# Side-chain changes in a minibinder against CheW

The target is the purine-binding chemotaxis protein CheW from Haladaptataceae.

Target sequence: MLVFRLEDKQYCIDIAHIDEIVDRHELTKLPDSKPHVEGVMDLRGTTTTIVNPKTVLGLSGSGTGNRVIVFETEDERSIGWVIDEVNQVISLDDVEVDESVESQSVHGVIRQDGEFIIWVKPSAINV

Starting binder: SISREEAKKKIEEYAERLKELGVKYSDDMFDALMDLAENNDPDAVMELATRLFGRKLERAAKAN

All structures and effects on binding described here are computed by a model, not measured.

## Lys24Tyr/Leu48Ile

The binder mutant Lys24Tyr/Leu48Ile is disfavored by the calculation relative to the starting design, which remains the parent, the best design so far. In the parent, loop residue Lys24 grazes target Arg44, and Leu48 in helix 3 rests on target Ile15. The mutant cannot be placed reliably on CheW, and neither change can be blamed alone.

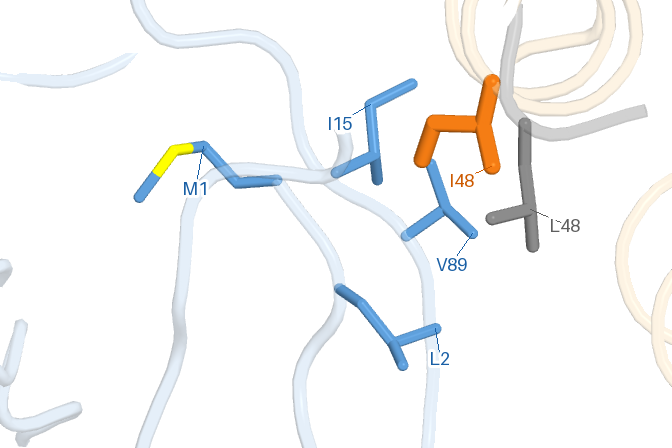
Leu48Ile near target Leu2, Ile15 and Val89, with the old side chain gray, the new one orange and target residues blue. The close-ups each come from a single predicted structure, whose polar contacts are dashed; a bond that most other predictions lack is treated as absent in the text.

## Leu52Ile

Leu52Ile, in helix 3, is favored and becomes the parent. Isoleucine keeps leucine's contacts with target Ile18 and Asp19 but gives up Ile21, while binder Glu47 and Arg55 gain packing against target Ile15 and Glu72, respectively. Branching nearer the backbone may seat the helix better.

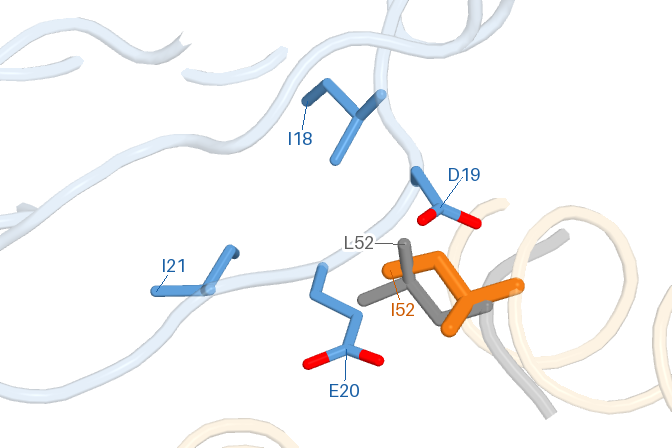
Leu52Ile beside target Ile18, Asp19, Glu20 and Ile21.

## Asn40Val/Ile52Asn

Asn40Val/Ile52Asn is far inferior by the score and yields no dependable complex. Valine lacks the amide with which loop residue Asn40 hydrogen-bonds to the backbone of target Val89, and Asn52 puts a polar group where isoleucine meets target Ile18. Either could be costly.

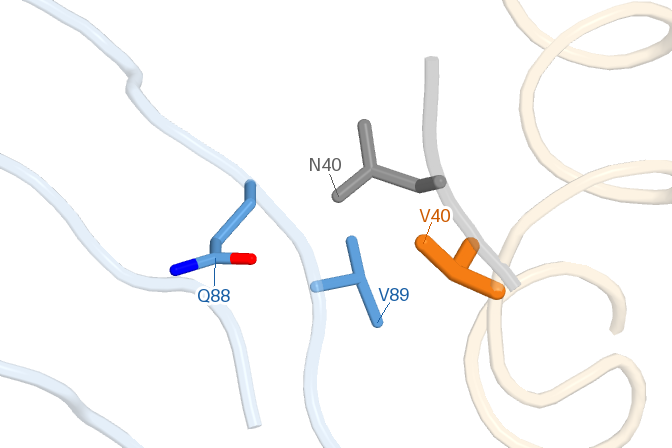
Asn40Val with target Gln88 and Val89.

## Ala44Asn/Arg51His

The calculation favors Ala44Asn/Arg51His, and both helix 3 changes are carried forward. Asn44 retains alanine's packing against target Val89 and Ile90 and adds a hydrogen bond to the Val89 backbone. His51, like arginine, lies against target Ile15 and Ala16, but also bonds to the backbone of Ile15 and Ile18. Elsewhere, binder Asp28 gains a hydrogen bond to target His25. Pairing with exposed backbone groups plausibly helps, though the two contributions cannot be separated.

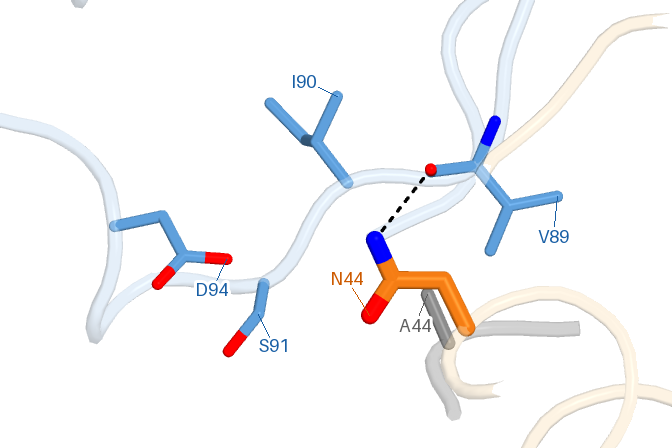
Ala44Asn near target Val89, Ile90, Ser91 and Asp94.

## Asp35Arg

Asp35Arg leaves the score essentially unchanged and is not kept. Asp35, in helix 2, has no persistent partner, whereas arginine forms a salt bridge with target Glu85 and a hydrogen bond to the Val86 backbone. Repulsion from nearby target Arg67 may cancel these gains.

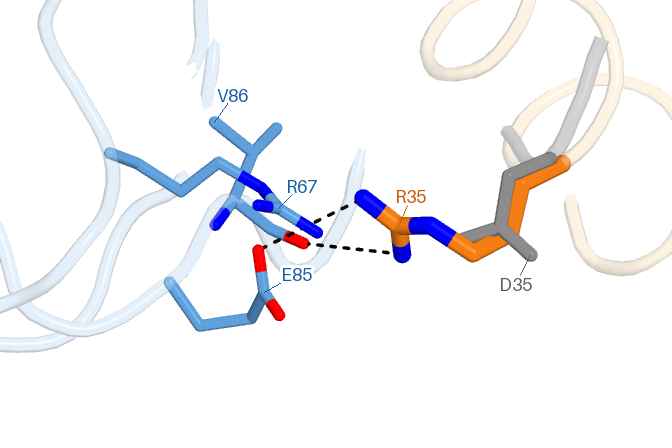
Asp35Arg with target Arg67, Glu85 and Val86.

## Asp35Arg/Lys56Gln/Ala61Leu

Asp35Arg/Lys56Gln/Ala61Leu is strongly disfavored. In the parent's helix 3, Lys56 forms salt bridges with target Asp19 and Glu20, which neutral glutamine cannot do, and Ala61 makes no lasting contact. Without a reliable model of the mutant complex, the cause remains open.

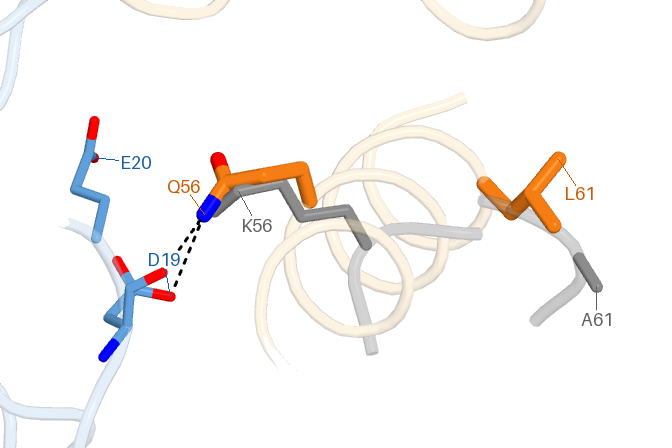
Lys56Gln and Ala61Leu, shown with target Asp19 and Glu20.

## Lys24Glu/Asp35Arg

Lys24Glu/Asp35Arg comes out about level with the parent, which stays. Residue 24 only brushes target Arg44 with either charge, so the reversal creates no salt bridge. Arg35 again bonds to the backbone of target Val86 while approaching the like charge of Arg67.

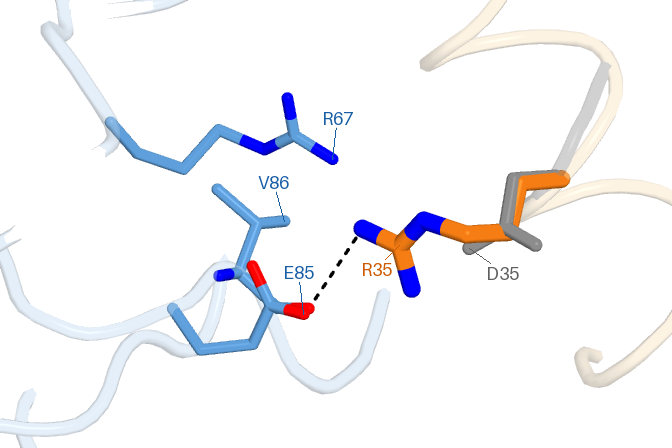
Asp35Arg in the double mutant, beside target Arg67, Glu85 and Val86.

## Asp35Arg/Glu47Ala/Thr50Asp

The calculation is indifferent to Asp35Arg/Glu47Ala/Thr50Asp, so none of these changes is adopted. Arg35 pairs with target Glu85, still close to Arg67. In helix 3, Ala47 loses most of glutamate's contact with target Ile15, and position 50 has no steady partner before or after. The bond from binder Asp28 to target His25 disappears. Gains and losses may balance.

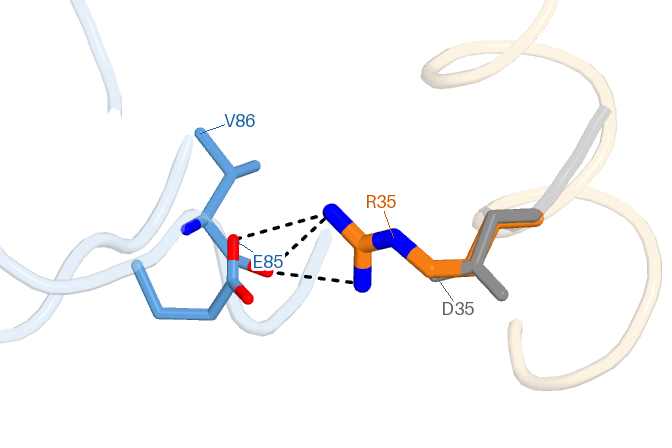
Asp35Arg in the triple mutant, with target Glu85 and Val86.

## Ala32Val/Asp35Arg/Lys56Gln

Ala32Val/Asp35Arg/Lys56Gln is superior by the score and becomes the parent. In helix 2, Ala32 touches target Ile21, whereas the larger valine lies against Arg67 and Val86. Arg35 engages target Glu85 and the Val86 backbone. Gln56 trades lysine's salt bridges for a hydrogen bond to the backbone of target Asp19 and removes a positive charge near target Arg44.

The wider interface shifts too. Binder Tyr25 gains packing with target His25 and Leu43, while binder Ser26, Met29 and Asn44 lose hydrogen bonds. Since Asp35Arg alone is neutral and Lys56Gln also occurs in a disfavored mutant, Val32 is a tempting explanation, but it is not tested alone.

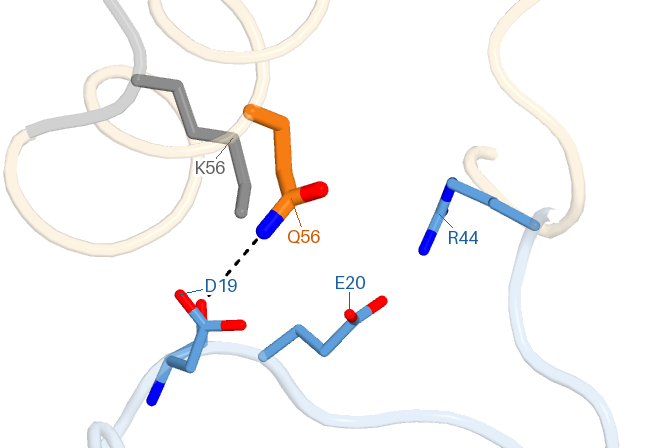
Lys56Gln with target Asp19, Glu20 and Arg44.

## Met29Tyr/Leu36Glu/Asn44Tyr

The calculation heavily disfavors Met29Tyr/Leu36Glu/Asn44Tyr and finds no convincing placement for it. In the parent's helix 2, Met29 covers target Glu20 and Ile21, and Leu36 meets Val86, Gln88 and Val89. A carboxylate in this largely nonpolar patch could be harmful, as could bulky rings at binder positions 29 and 44.

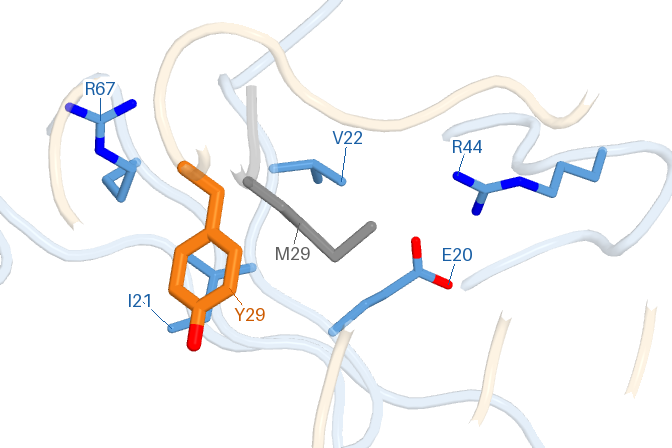
Met29Tyr, with the mutant laid onto the parent's pose, near target Glu20, Ile21 and Val22.

## Lys24Glu

On its own, Lys24Glu is inferior to the present parent. The backbone of Lys24 now hydrogen-bonds to target Arg44, which glutamate merely skims despite its complementary charge. Binder Tyr25 and Asp28 also lose their hold on target His25. The change may matter more here than in the earlier double mutant because this loop has become more engaged.

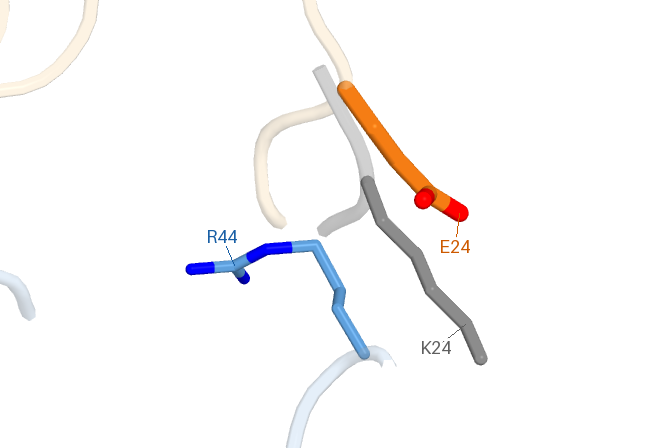
Lys24Glu near target Arg44, with the parent laid onto the mutant's pose.

## Tyr25Leu/Arg35Pro

Tyr25Leu/Arg35Pro is disfavored. Loop residue Tyr25 lies against target Val22, His25 and Leu43, and Arg35 holds target Glu85 and Val86, but neither replacement maintains a contact. Proline may additionally distort helix 2.

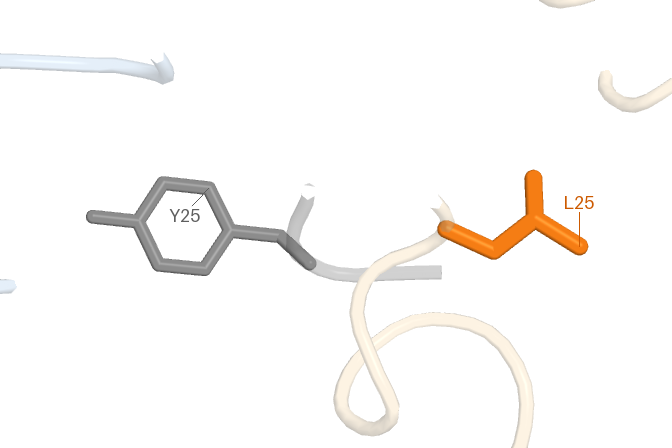
Tyr25Leu, with the parent laid onto the mutant's pose and no target residue close enough to draw.

## Asn40Met

By the score, Asn40Met is far inferior. Methionine still leans on target Gln88 but cannot make the hydrogen bond to the Val89 backbone, and the contacts of binder Tyr25 and Asp28 with target His25 are lost. Binder Asn44 regains its own bond to Val89 without rescuing the mutant. Together with the earlier mutant containing Val40, this suggests that the amide at 40 is an anchor.

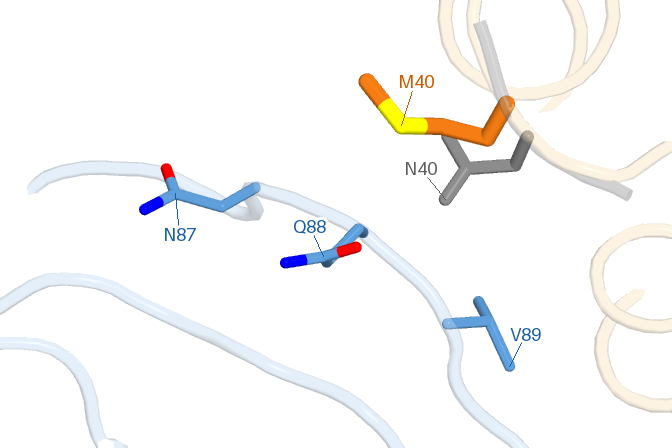
Asn40Met beside target Asn87, Gln88 and Val89.

## Tyr25Thr

Tyr25Thr is neither favored nor disfavored, and tyrosine stays. Threonine keeps the contact with target Val22, loses His25 and Leu43, and hydrogen-bonds to Glu20. The ring thus seems dispensable when a polar contact, unavailable to leucine, compensates.

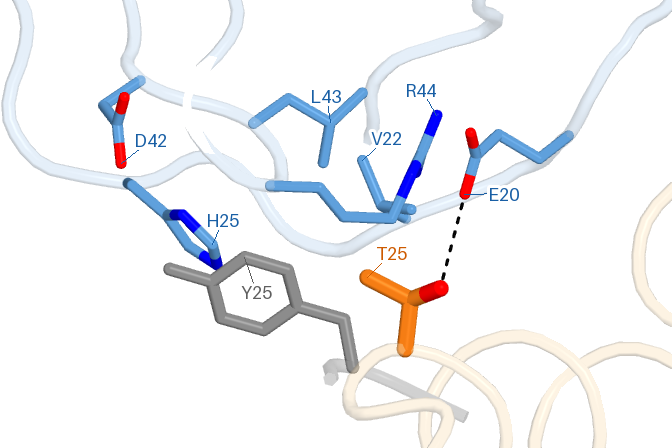
Tyr25Thr among target Glu20, Val22, His25 and Leu43.

## Leu36Val

Leu36Val is sharply disfavored by the calculation. Leucine sits against target Val86, Gln88 and Val89, whereas valine, one carbon smaller, scarcely reaches that strand. New packing by binder Leu48 and Ile52 does not make up the loss. Position 36 appears to need reach as well as hydrophobicity.

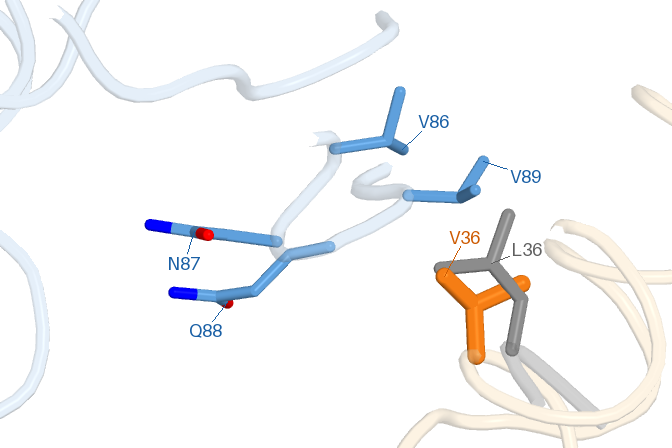
Leu36Val opposite target Val86, Asn87, Gln88 and Val89.

## Met29Tyr/His51Phe/Arg59Tyr

Met29Tyr/His51Phe/Arg59Tyr proves greatly inferior by the score, and its bound arrangement is uncertain. Phenylalanine cannot reproduce histidine's bonds to the backbone of target Ile15 and Ile18, and Tyr59, in helix 3, cannot replace arginine's salt bridge to target Asp19. Both mutants containing Met29Tyr fare badly, but neither isolates it.

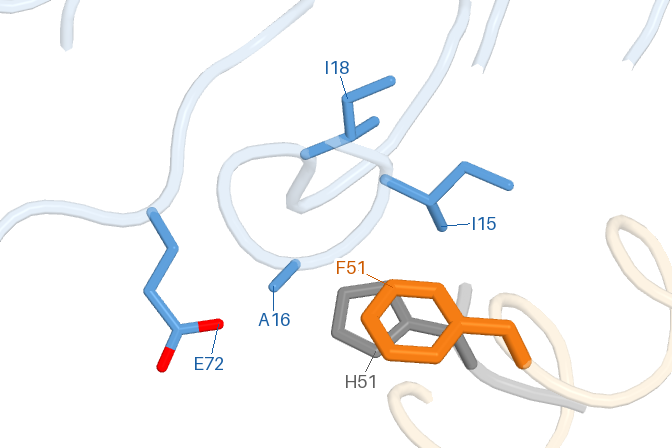
His51Phe with target Ile15, Ala16, Ile18 and Glu72.

## Ser26Ile

Ser26Ile is favored by the calculation and is kept. Neither residue at this helix 2 position contacts the target steadily, so direct contacts do not explain the gain. The effect may be indirect: binder Tyr25 now reaches target Arg44, and binder Asn40 and Val45 settle against target Val89 as Leu36 leaves it.

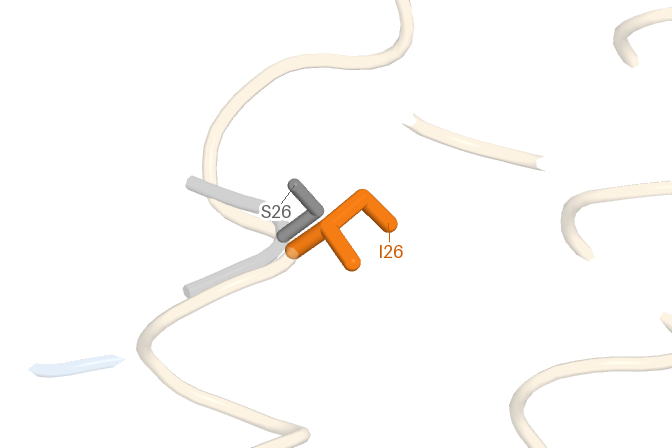
Ser26Ile, with no target residue near enough to be drawn.

## What CheW asks of a binder

The best design overall is Ser26Ile/Ala32Val/Asp35Arg/Ala44Asn/Arg51His/Leu52Ile/Lys56Gln. It is far superior to the start by the score, and its interface is predicted with confidence.

Final binder: SISREEAKKKIEEYAERLKELGVKYIDDMFDVLMRLAENNDPDNVMELATHIFGRQLERAAKAN

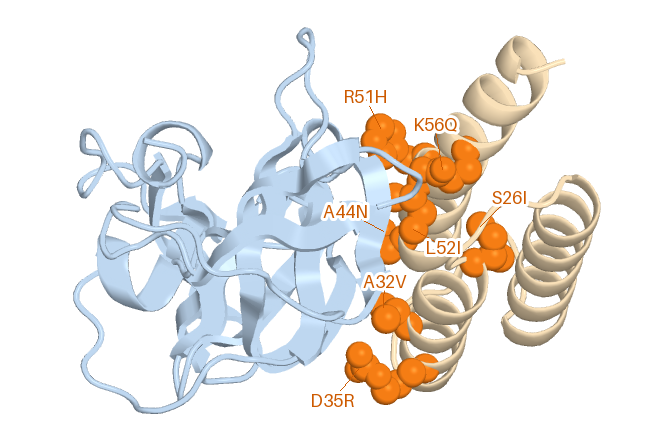
The final complex, with the target pale blue, the binder pale orange and side chains that differ from the start as orange spheres.

The predictions favor a binder that combines nonpolar packing with hydrogen bonds to CheW's backbone. The clearest evidence lies along target Glu85 to Ile90, where binder position 36 needs the reach of leucine and position 40 the amide of asparagine. Val32, Arg35 and Asn44 also line this strand, though they are favored only in combinations.

Along target Ile15 to Asp23, the preferred binder offers nonpolar Met29 and Leu48, backbone hydrogen bonds from Asp28 and His51, and salt bridges from Arg55 and Arg59 to target Asp19. Isoleucine is favored at binder positions 26 and 52, perhaps through indirect effects on fit, and position 25 accepts tyrosine or threonine.

The predictions argue against shortening Leu36, making position 40 nonpolar, or placing glutamate at 24 once that loop engages the target. Less certainly, because they occur only alongside other changes, tyrosine at 29, proline at 35, glutamate at 36, phenylalanine at 51 and asparagine at 52 are also best avoided.